Side-chain swaps in a minibinder against YtxJ

The target is the bacillithiol system redox-active protein YtxJ from Paenimyroides baculatum.

Target sequence: MNWKVLENSNQIEEIKEASHNKLQLIFKHSTRCIISKMALKNFENDFLLHDVIDAYYLDLIDYRSISNEIADDFRITHQSPQILLIKDGKVVYNESHESIDANVLKEFV

Starting minibinder sequence: NNYTESEKLSELHRVIKATERGEVDEGMARKNAAQLVKMFSREDILQIIAFFEMKAEKSNPGVSKQFKQLASLLKERLAQ

Modelled complex:
């Protein structure tokens, strides 16, 4: 799977802007958590929407401050792991933990 | 003990989903717990126990009982 890396606060506004033209996804991943590893693996196996969704990977060990900024900006309680789907500058869907399922994203395309 | 990470994570996911659906009797729960302990490190099993306890707390009574059973079985096997 071909992730864009979210490692810079400036990218949050870039993602919001891009979301007016193409759905944007943020996957928050904790690299030391077995549940997060499970969720990431399942998401990667099932995600097929590369042409219509830009997918960003956020490492929660290295970039917790960016995760907190996202939670504040979008008013979405931080979870680990968590996906956020962004359209027109707004989170239109979020899910966490074992409930993360890439197949649900088809409903938003 | 020669399991790939993909095999480990797939088995964990399967156990979680089967437990949520109520598709697991006590005998199968014991087999599932034994398999997880065989595949995962002690450190990972402690995380899995914490997750099952959280699921039990947030689930309806039937599903809650199932996750409590799995957590207890994992703890029992770690004590051995």
């Amino acid at each position: 799977m071909n992730w864009k890396v979210l490692e810079n606060s400036n990218q949050i506004e870039e993602i919001k802007e891009a979301s007016h033209n193409k759905l944007q996804l943020i996957f928050k991943h904790s690299t030391r958590c077995i549940i997060s590893k499970m969720a990431l693996k399942n998401f990667e196996n099932d995600f097929l929407l590369h042409d219509v969704i830009d997918a960003y990977y956020l490492d929660l060990i290295d970039y917790r401050s960016i995760s907190n900024e996202i939670a504040d900006d979008f008013r979405i309680t931080h979870q680990s792991p968590q996906i956020l789907l962004i359209k027109d500058g707004k989170v239109v869907y979020n899910e966490s933990h074992e409930s993360i399922d890439a197949n649900v994203l088809k409903e938003f395309v | 003990n020669n399991y790939t990470e993909s095999e480990k994570l797939s088995e964990l996911h399967r156990v979680i989903k089967a437990t949520e659906r109520g598709e697991v009797d006590e005998g199968m729960a014991r087999k599932n717990a034994a398999q997880l302990v065989k595949m995962f490190s002690r450190e990972d099993i402690l995380q899995i126990i914490a997750f099952f306890e959280m699921k039990a707390e947030k689930s309806n009574p039937g599903v809650s009982k199932q996750f409590k059973q799995l957590a207890s079985l994992l703890k029992e096997r770690l004590a051995q």

All structures and all changes in binding described here are computed predictions, and none has been checked by experiment.

The K17R mutant ranks about level with the starting design, which remains the baseline. Lys17, in helix 1 of the binder, only grazes Glu98 of the target, and the arginine that replaces it forms no lasting contact. The swap keeps a positive charge at a peripheral position, so there is probably little to gain or lose.

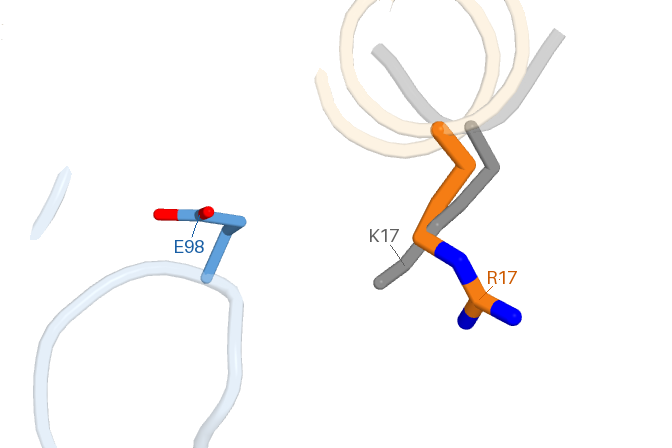
Close-up of K17R near target Glu98, with the old side chain in gray, the new one in orange and the target in blue. These views use one predicted model apiece and draw its polar contacts as dashes; some don't hold up in repeat predictions, and the text doesn't count them.

K17Q+F51L is predicted to diminish binding. In binder helix 3, Phe51 rests against target Ile35 and Glu98, whereas the smaller leucine reaches only Ile35. Gln17 does not engage the target. Helix 1 also loses contacts, from His13 to target Asn42 and from Ile16 to Glu98. A new salt bridge from binder Lys58 to Glu98, a contact from binder Glu5 to target Lys37 and the separation of binder Glu20 from Glu98 do not make up the difference. Loss of the aromatic ring is a plausible cause, although neither swap is tested alone.

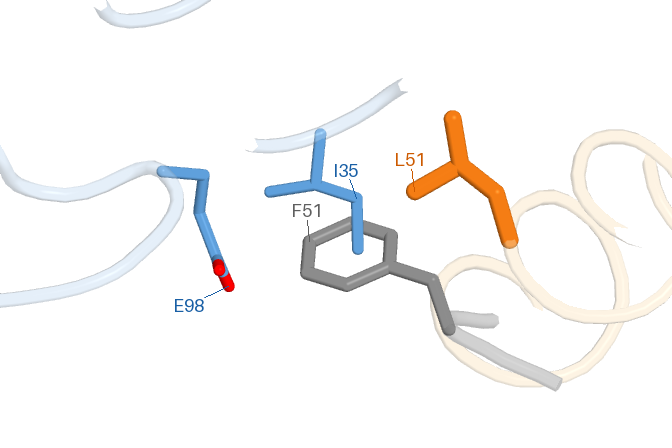
The F51L swap, shown with target Ile35 and Glu98.

With E5D+Q47N, the design ranks far worse and can no longer be placed reliably on the target. In the baseline, Gln47 of binder helix 3 hydrogen-bonds to the backbone of target Arg32 and Ile34 and lies against Ile34, while Glu5 of helix 1 merely brushes target Lys37. Both swaps shorten a side chain by one methylene. Because hydrogen bonds depend closely on distance, the shorter reach at position 47 is the likelier problem, but a contribution from E5D cannot be excluded.

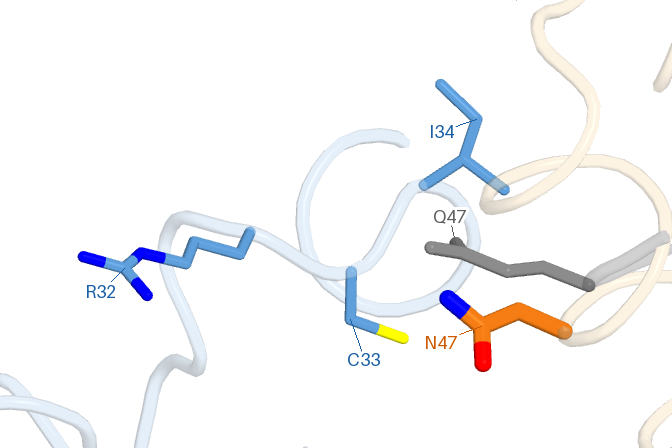
The Q47N swap, shown with target Arg32, Cys33 and Ile34.

The modelled interaction gets weaker with I48F. The phenylalanine, in binder helix 3, makes fuller contact with target Ile34 than the isoleucine does. However, binder Asp44 loses its contact with Ile34, and binder Gln47 loses its hydrogen bond to the backbone of target Arg32. The larger ring appears to win its contact at the expense of its neighbours.

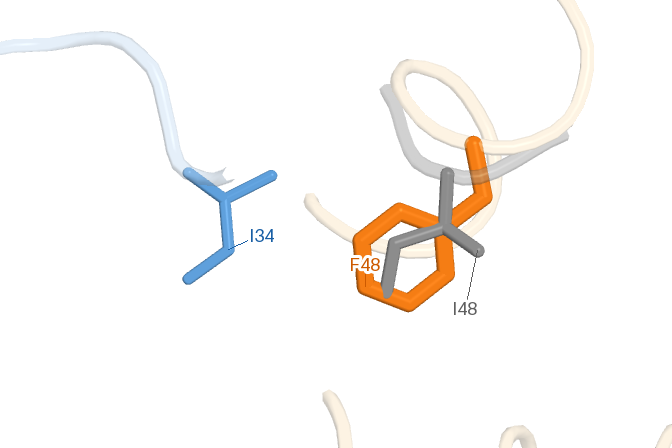
The I48F swap beside target Ile34.

Q47D on its own is predicted to be damaging. The aspartate only skims target Arg32, Cys33 and Ile34, and the glutamine's backbone hydrogen bonds are gone. Binder Leu12 gains a contact with Ile34, but this does not compensate. Aspartate is shorter than glutamine and has no amide group to donate a hydrogen bond, so it probably suits this stretch of target backbone poorly.

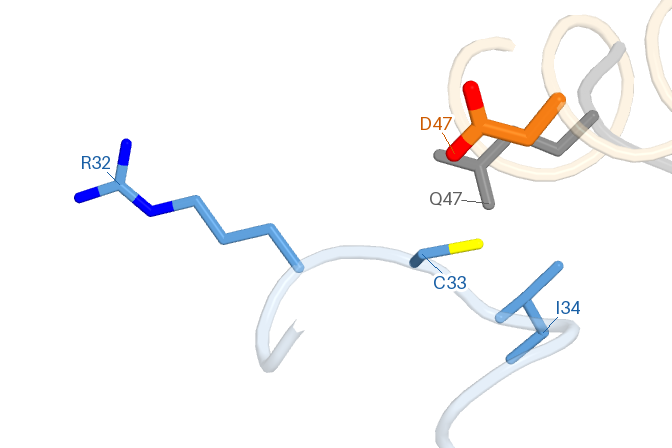
The Q47D swap, with Arg32, Cys33 and Ile34 of the target.

The F40L mutant ranks better and becomes the baseline. Position 40 lies in the binder loop before helix 3, and both phenylalanine and leucine sit against target Ile34. After the swap, binder Leu12 also reaches Ile34, while binder Gln47 gives up its packing there but keeps its backbone hydrogen bonds. The smaller hydrophobic side chain may let the binder fit more closely around Ile34.

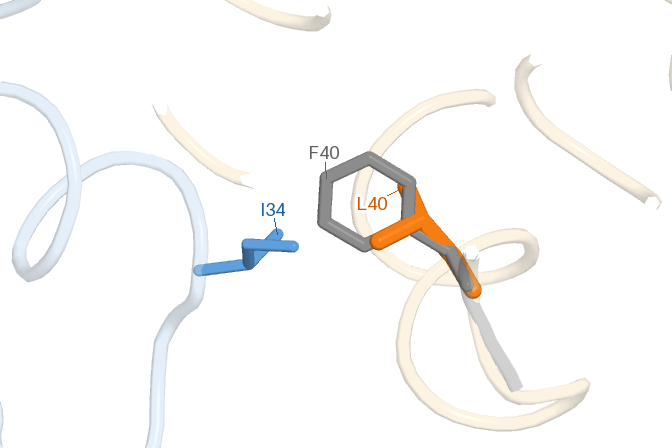
The F40L swap beside target Ile34.

Made on this baseline, D44F+Q47V is predicted to be severely damaging, and the modelling yields no dependable complex. Before the swaps, Asp44 of binder helix 3 contacts target Ile34, and Gln47 bonds to the backbone of target Arg32 and Ile34. A valine side chain cannot form those bonds, and a phenylalanine at position 44 may crowd Ile34. The two effects cannot be separated here.

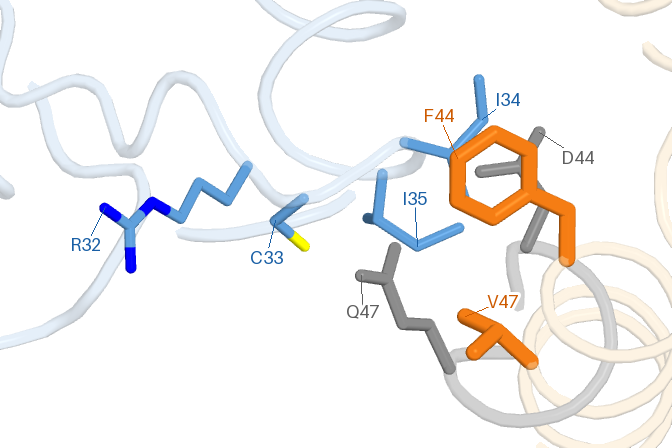
D44F+Q47V, shown with target Arg32, Cys33, Ile34 and Ile35.

Q47R+F51I ranks far worse, again without a trustworthy bound arrangement. The mutant replaces both the glutamine that bonds to the target backbone and the ring that, in this baseline, lies against target Ile35 and His97. Arginine can donate hydrogen bonds but is longer and charged, and isoleucine lacks the broad face of phenylalanine. Either change could unsettle the seating of binder helix 3.

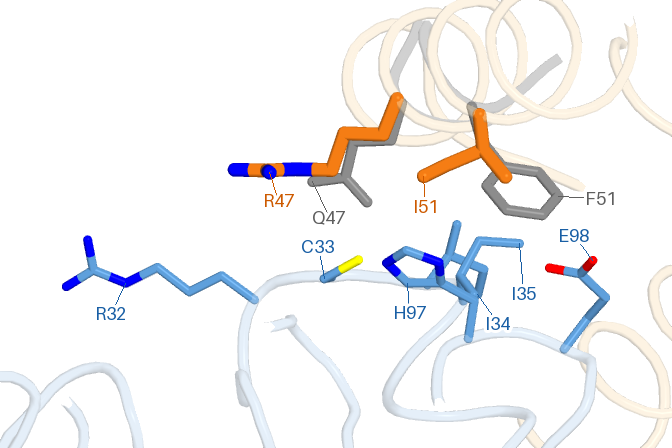
Q47R+F51I, shown with target Arg32, Cys33, Ile34, Ile35, His97 and Glu98.

L73D is predicted to be tolerated, with no real change in rank, and is not carried forward. Position 73 is in binder helix 4, and neither side chain makes a persistent contact with the target. This probably explains why so drastic a change in chemistry has little effect, although it does not show that the binder would fold equally well.

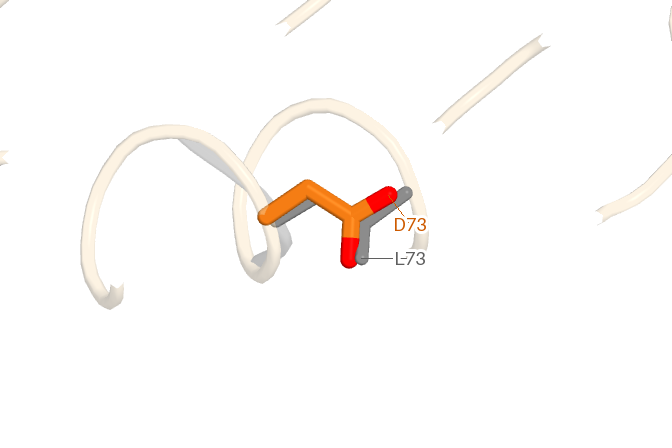
The L73D swap, with no target residue near enough to be drawn.

S6D+H13F is predicted to boost binding, and both swaps join F40L in the baseline. In binder helix 1, Asp6 settles against target Lys41, which the serine hardly reaches. Their opposite charges may help, although no salt bridge is seen. Phe13 keeps the histidine's contacts with target Met38 and Asn42 but gives up a hydrogen bond to Asn42. A nonpolar ring is generally a good partner for methionine, so either swap, or both, could account for the gain.

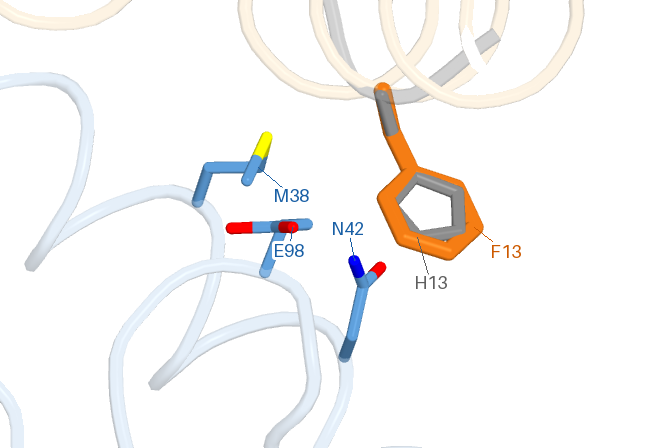
The H13F swap, shown with target Met38, Asn42 and Glu98.

With F13E+M54H, the modelled interaction gets weaker. Binder Glu13 hydrogen-bonds to target Asn42 but no longer covers Met38. Position 54, in binder helix 3, stays marginal, trading a faint contact with target His97 for one with Glu98. Elsewhere, binder Asp6 exchanges its packing against target Lys41 for a backbone hydrogen bond, and binder Glu20 is no longer close to Glu98. The result suggests that covering Met38 matters more at position 13 than bonding to Asn42, though M54H may share the responsibility.

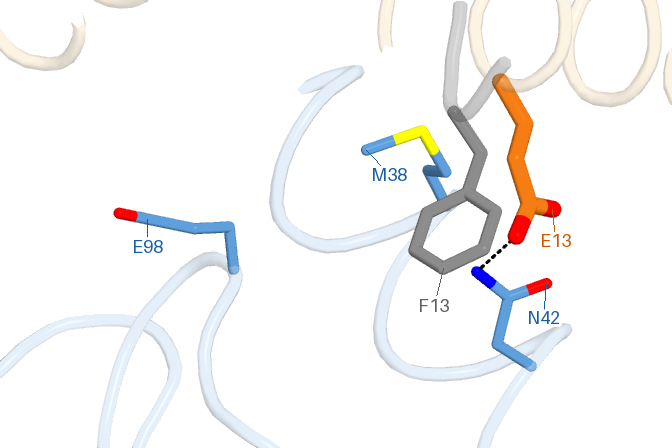
The F13E swap, shown with target Met38, Asn42 and Glu98.

The S10D+I16Y mutant ranks worse than the baseline. Both positions are in binder helix 1. Asp10 turns the serine's hydrogen bond with target Lys41 into a salt bridge, and binder Glu20 is no longer next to the like charge of target Glu98, changes that would ordinarily seem helpful. However, Ile16 fits against target Met38 and Glu98, and tyrosine makes only glancing contact with them. The lost packing may outweigh the better pairing of charges, and a larger side chain evidently need not make more contact.

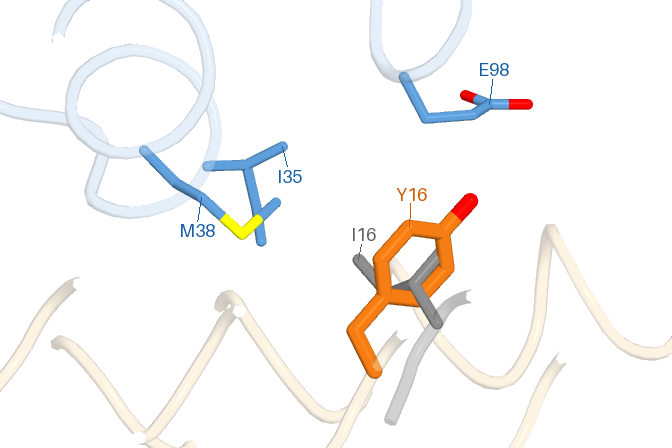
The I16Y swap, with Ile35, Met38 and Glu98 of the target.

E20K is predicted to be advantageous and is added to the baseline. Glu20, in binder helix 1, lies against target Glu98, placing two negative charges side by side. Lysine keeps the contact, forms a salt bridge with Glu98 and adds a hydrogen bond to target Ser99. Binder Phe51 and Lys55 lose their packing against Glu98, although Lys55 retains its salt bridge. As this is a single swap, the gain belongs to position 20, most likely because a repulsion becomes an attraction.

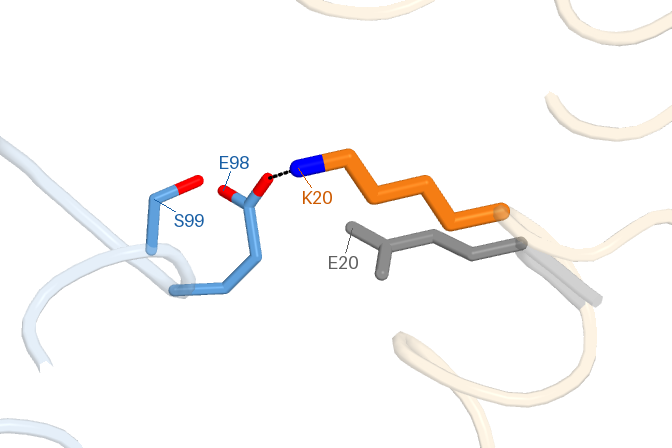
The E20K swap, shown with target Glu98 and Ser99.

S10N+V37A leaves predicted binding essentially unchanged, and the baseline stands. Binder Ser10 no longer holds a consistent contact with target Lys41 in this baseline, and asparagine makes none either. Position 37, in binder helix 2, stays out of the interface as either valine or alanine.

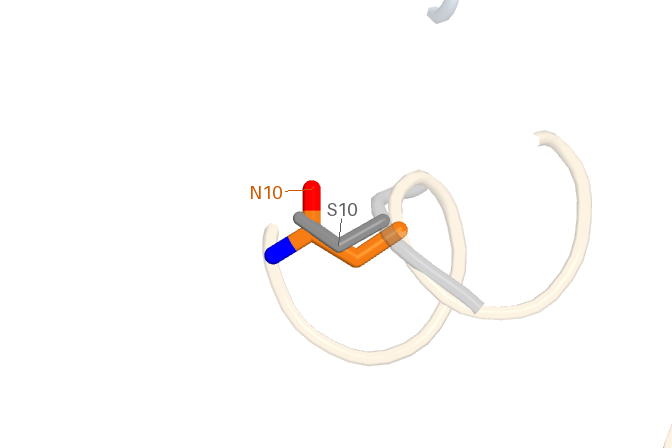
The S10N swap, with no target residue close enough to appear.

G62L+K65R ranks on a par with the baseline and is not kept. Both positions belong to binder helix 4, and neither engages the target before or after the swaps. The added bulk at position 62 thus seems to have no target surface to act on.

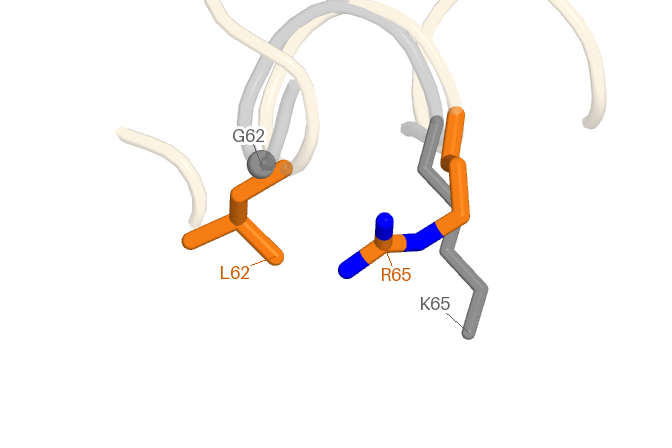
G62L+K65R, with no target residue within drawing range.

The modelled interaction is about as strong with N32H as without it, so the baseline is retained. Asn32 sits in binder helix 2 with no regular partner on the target, and histidine does not find one.

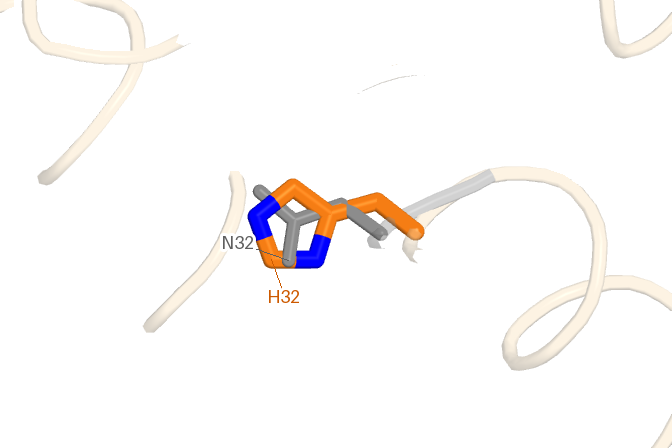
The N32H swap, with no target residue near enough to show.

K31V+K65R is predicted to be neutral and is not adopted. The first swap removes a positive charge from binder helix 2, and the second conserves one in helix 4. Neither position holds a contact with the target. The contrast with E20K suggests that a charge matters mainly when it sits next to a target partner.

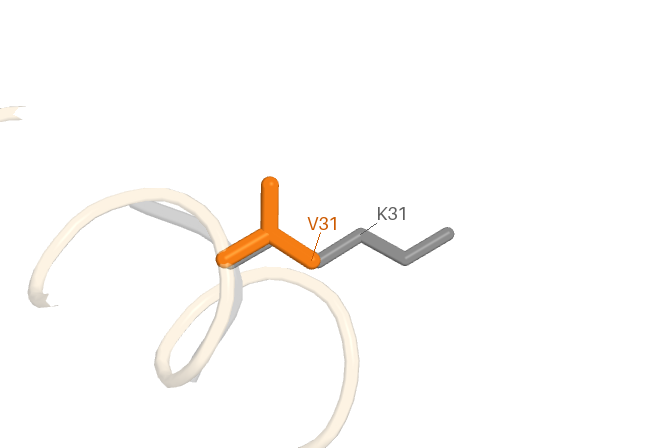
The K31V swap, with no target residue close enough to be included.

For K8R+K65R, the rank hardly moves and the baseline stays the same. Both swaps preserve charge. Although position 8 is in binder helix 1, directly beside the interface residue Leu9, neither lysine nor arginine there engages the target. Consecutive residues in a helix point about 100 degrees apart, so neighbours can have very different roles.

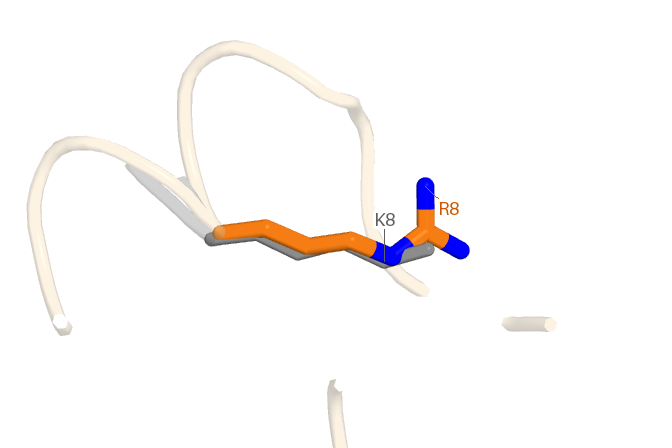
The K8R swap, with no target residue in drawing range.

L9E+Q47K is predicted to diminish binding sharply and is not carried forward. Binder Leu9 nestles among target Ile34, Lys37, Met38 and Lys41, whereas glutamate keeps only Lys37. Binder Lys47 lies against target Ile35 and lacks the glutamine's backbone hydrogen bonds. The binder also moves on the target: its Phe13 shifts from Asn42 to Lys41, its Ile48 and Phe51 pick up Ile35 and Met38 respectively, and its Asp6 and Ile16 lose Lys41 and Glu98 respectively. The swaps probably remove an anchor from each of helices 1 and 3, though their separate costs are unknown.

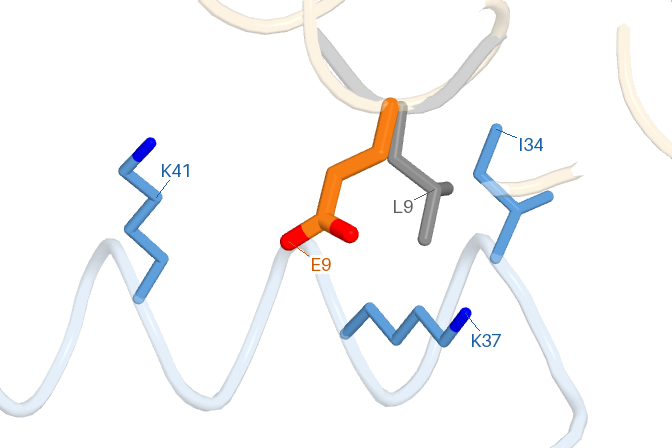
The L9E swap with target Ile34, Lys37 and Lys41, the old binder being superimposed on the new pose.

The best design overall is S6D+H13F+E20K+F40L, which ranks far better than the starting design and has a confidently predicted interface.

Final sequence: NNYTEDEKLSELFRVIKATKRGEVDEGMARKNAAQLVKMLSREDILQIIAFFEMKAEKSNPGVSKQFKQLASLLKERLAQ

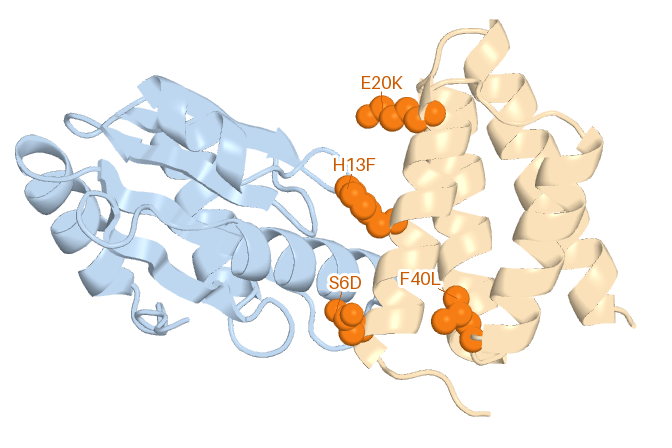
The whole final complex, with the target in pale blue, the binder in pale orange and the side chains that differ from the start as orange spheres.

The predictions favor a binder that uses helices 1 and 3 to cover the nonpolar patch formed by target Ile34, Ile35 and Met38. In binder helix 1, Leu9 and Leu12 span Ile34 and Met38, while Phe13 and Ile16 add further cover over Met38. Binder Leu40, Asp44 and Ile48 complete the surroundings of Ile34, and aliphatic side chains are preferred to phenylalanine at positions 40 and 48. Aromatic rings appear better placed at binder position 13, against target Met38 and Asn42, and at position 51, against target Ile35 and His97, although that evidence comes from paired swaps.

Around this patch, the predictions favor closely matched polar groups. Binder position 47 calls for glutamine, which hydrogen-bonds to the backbone of target Arg32 and Ile34; every mutant that replaces it ranks worse, including the lone swap Q47D. Target Glu98 is best met with positive charge, supplied by binder Lys20 and Lys55, and binder Asp6 is a compatible partner for target Lys41. The changes to avoid are an acidic residue at binder position 20, extra bulk around target Ile34 and, judging from paired swaps, glutamate at positions 9 or 13, tyrosine at 16 and a smaller side chain at 51. The swaps tried in binder helices 2 and 4, and arginine at positions 8 and 17, make little difference to predicted binding.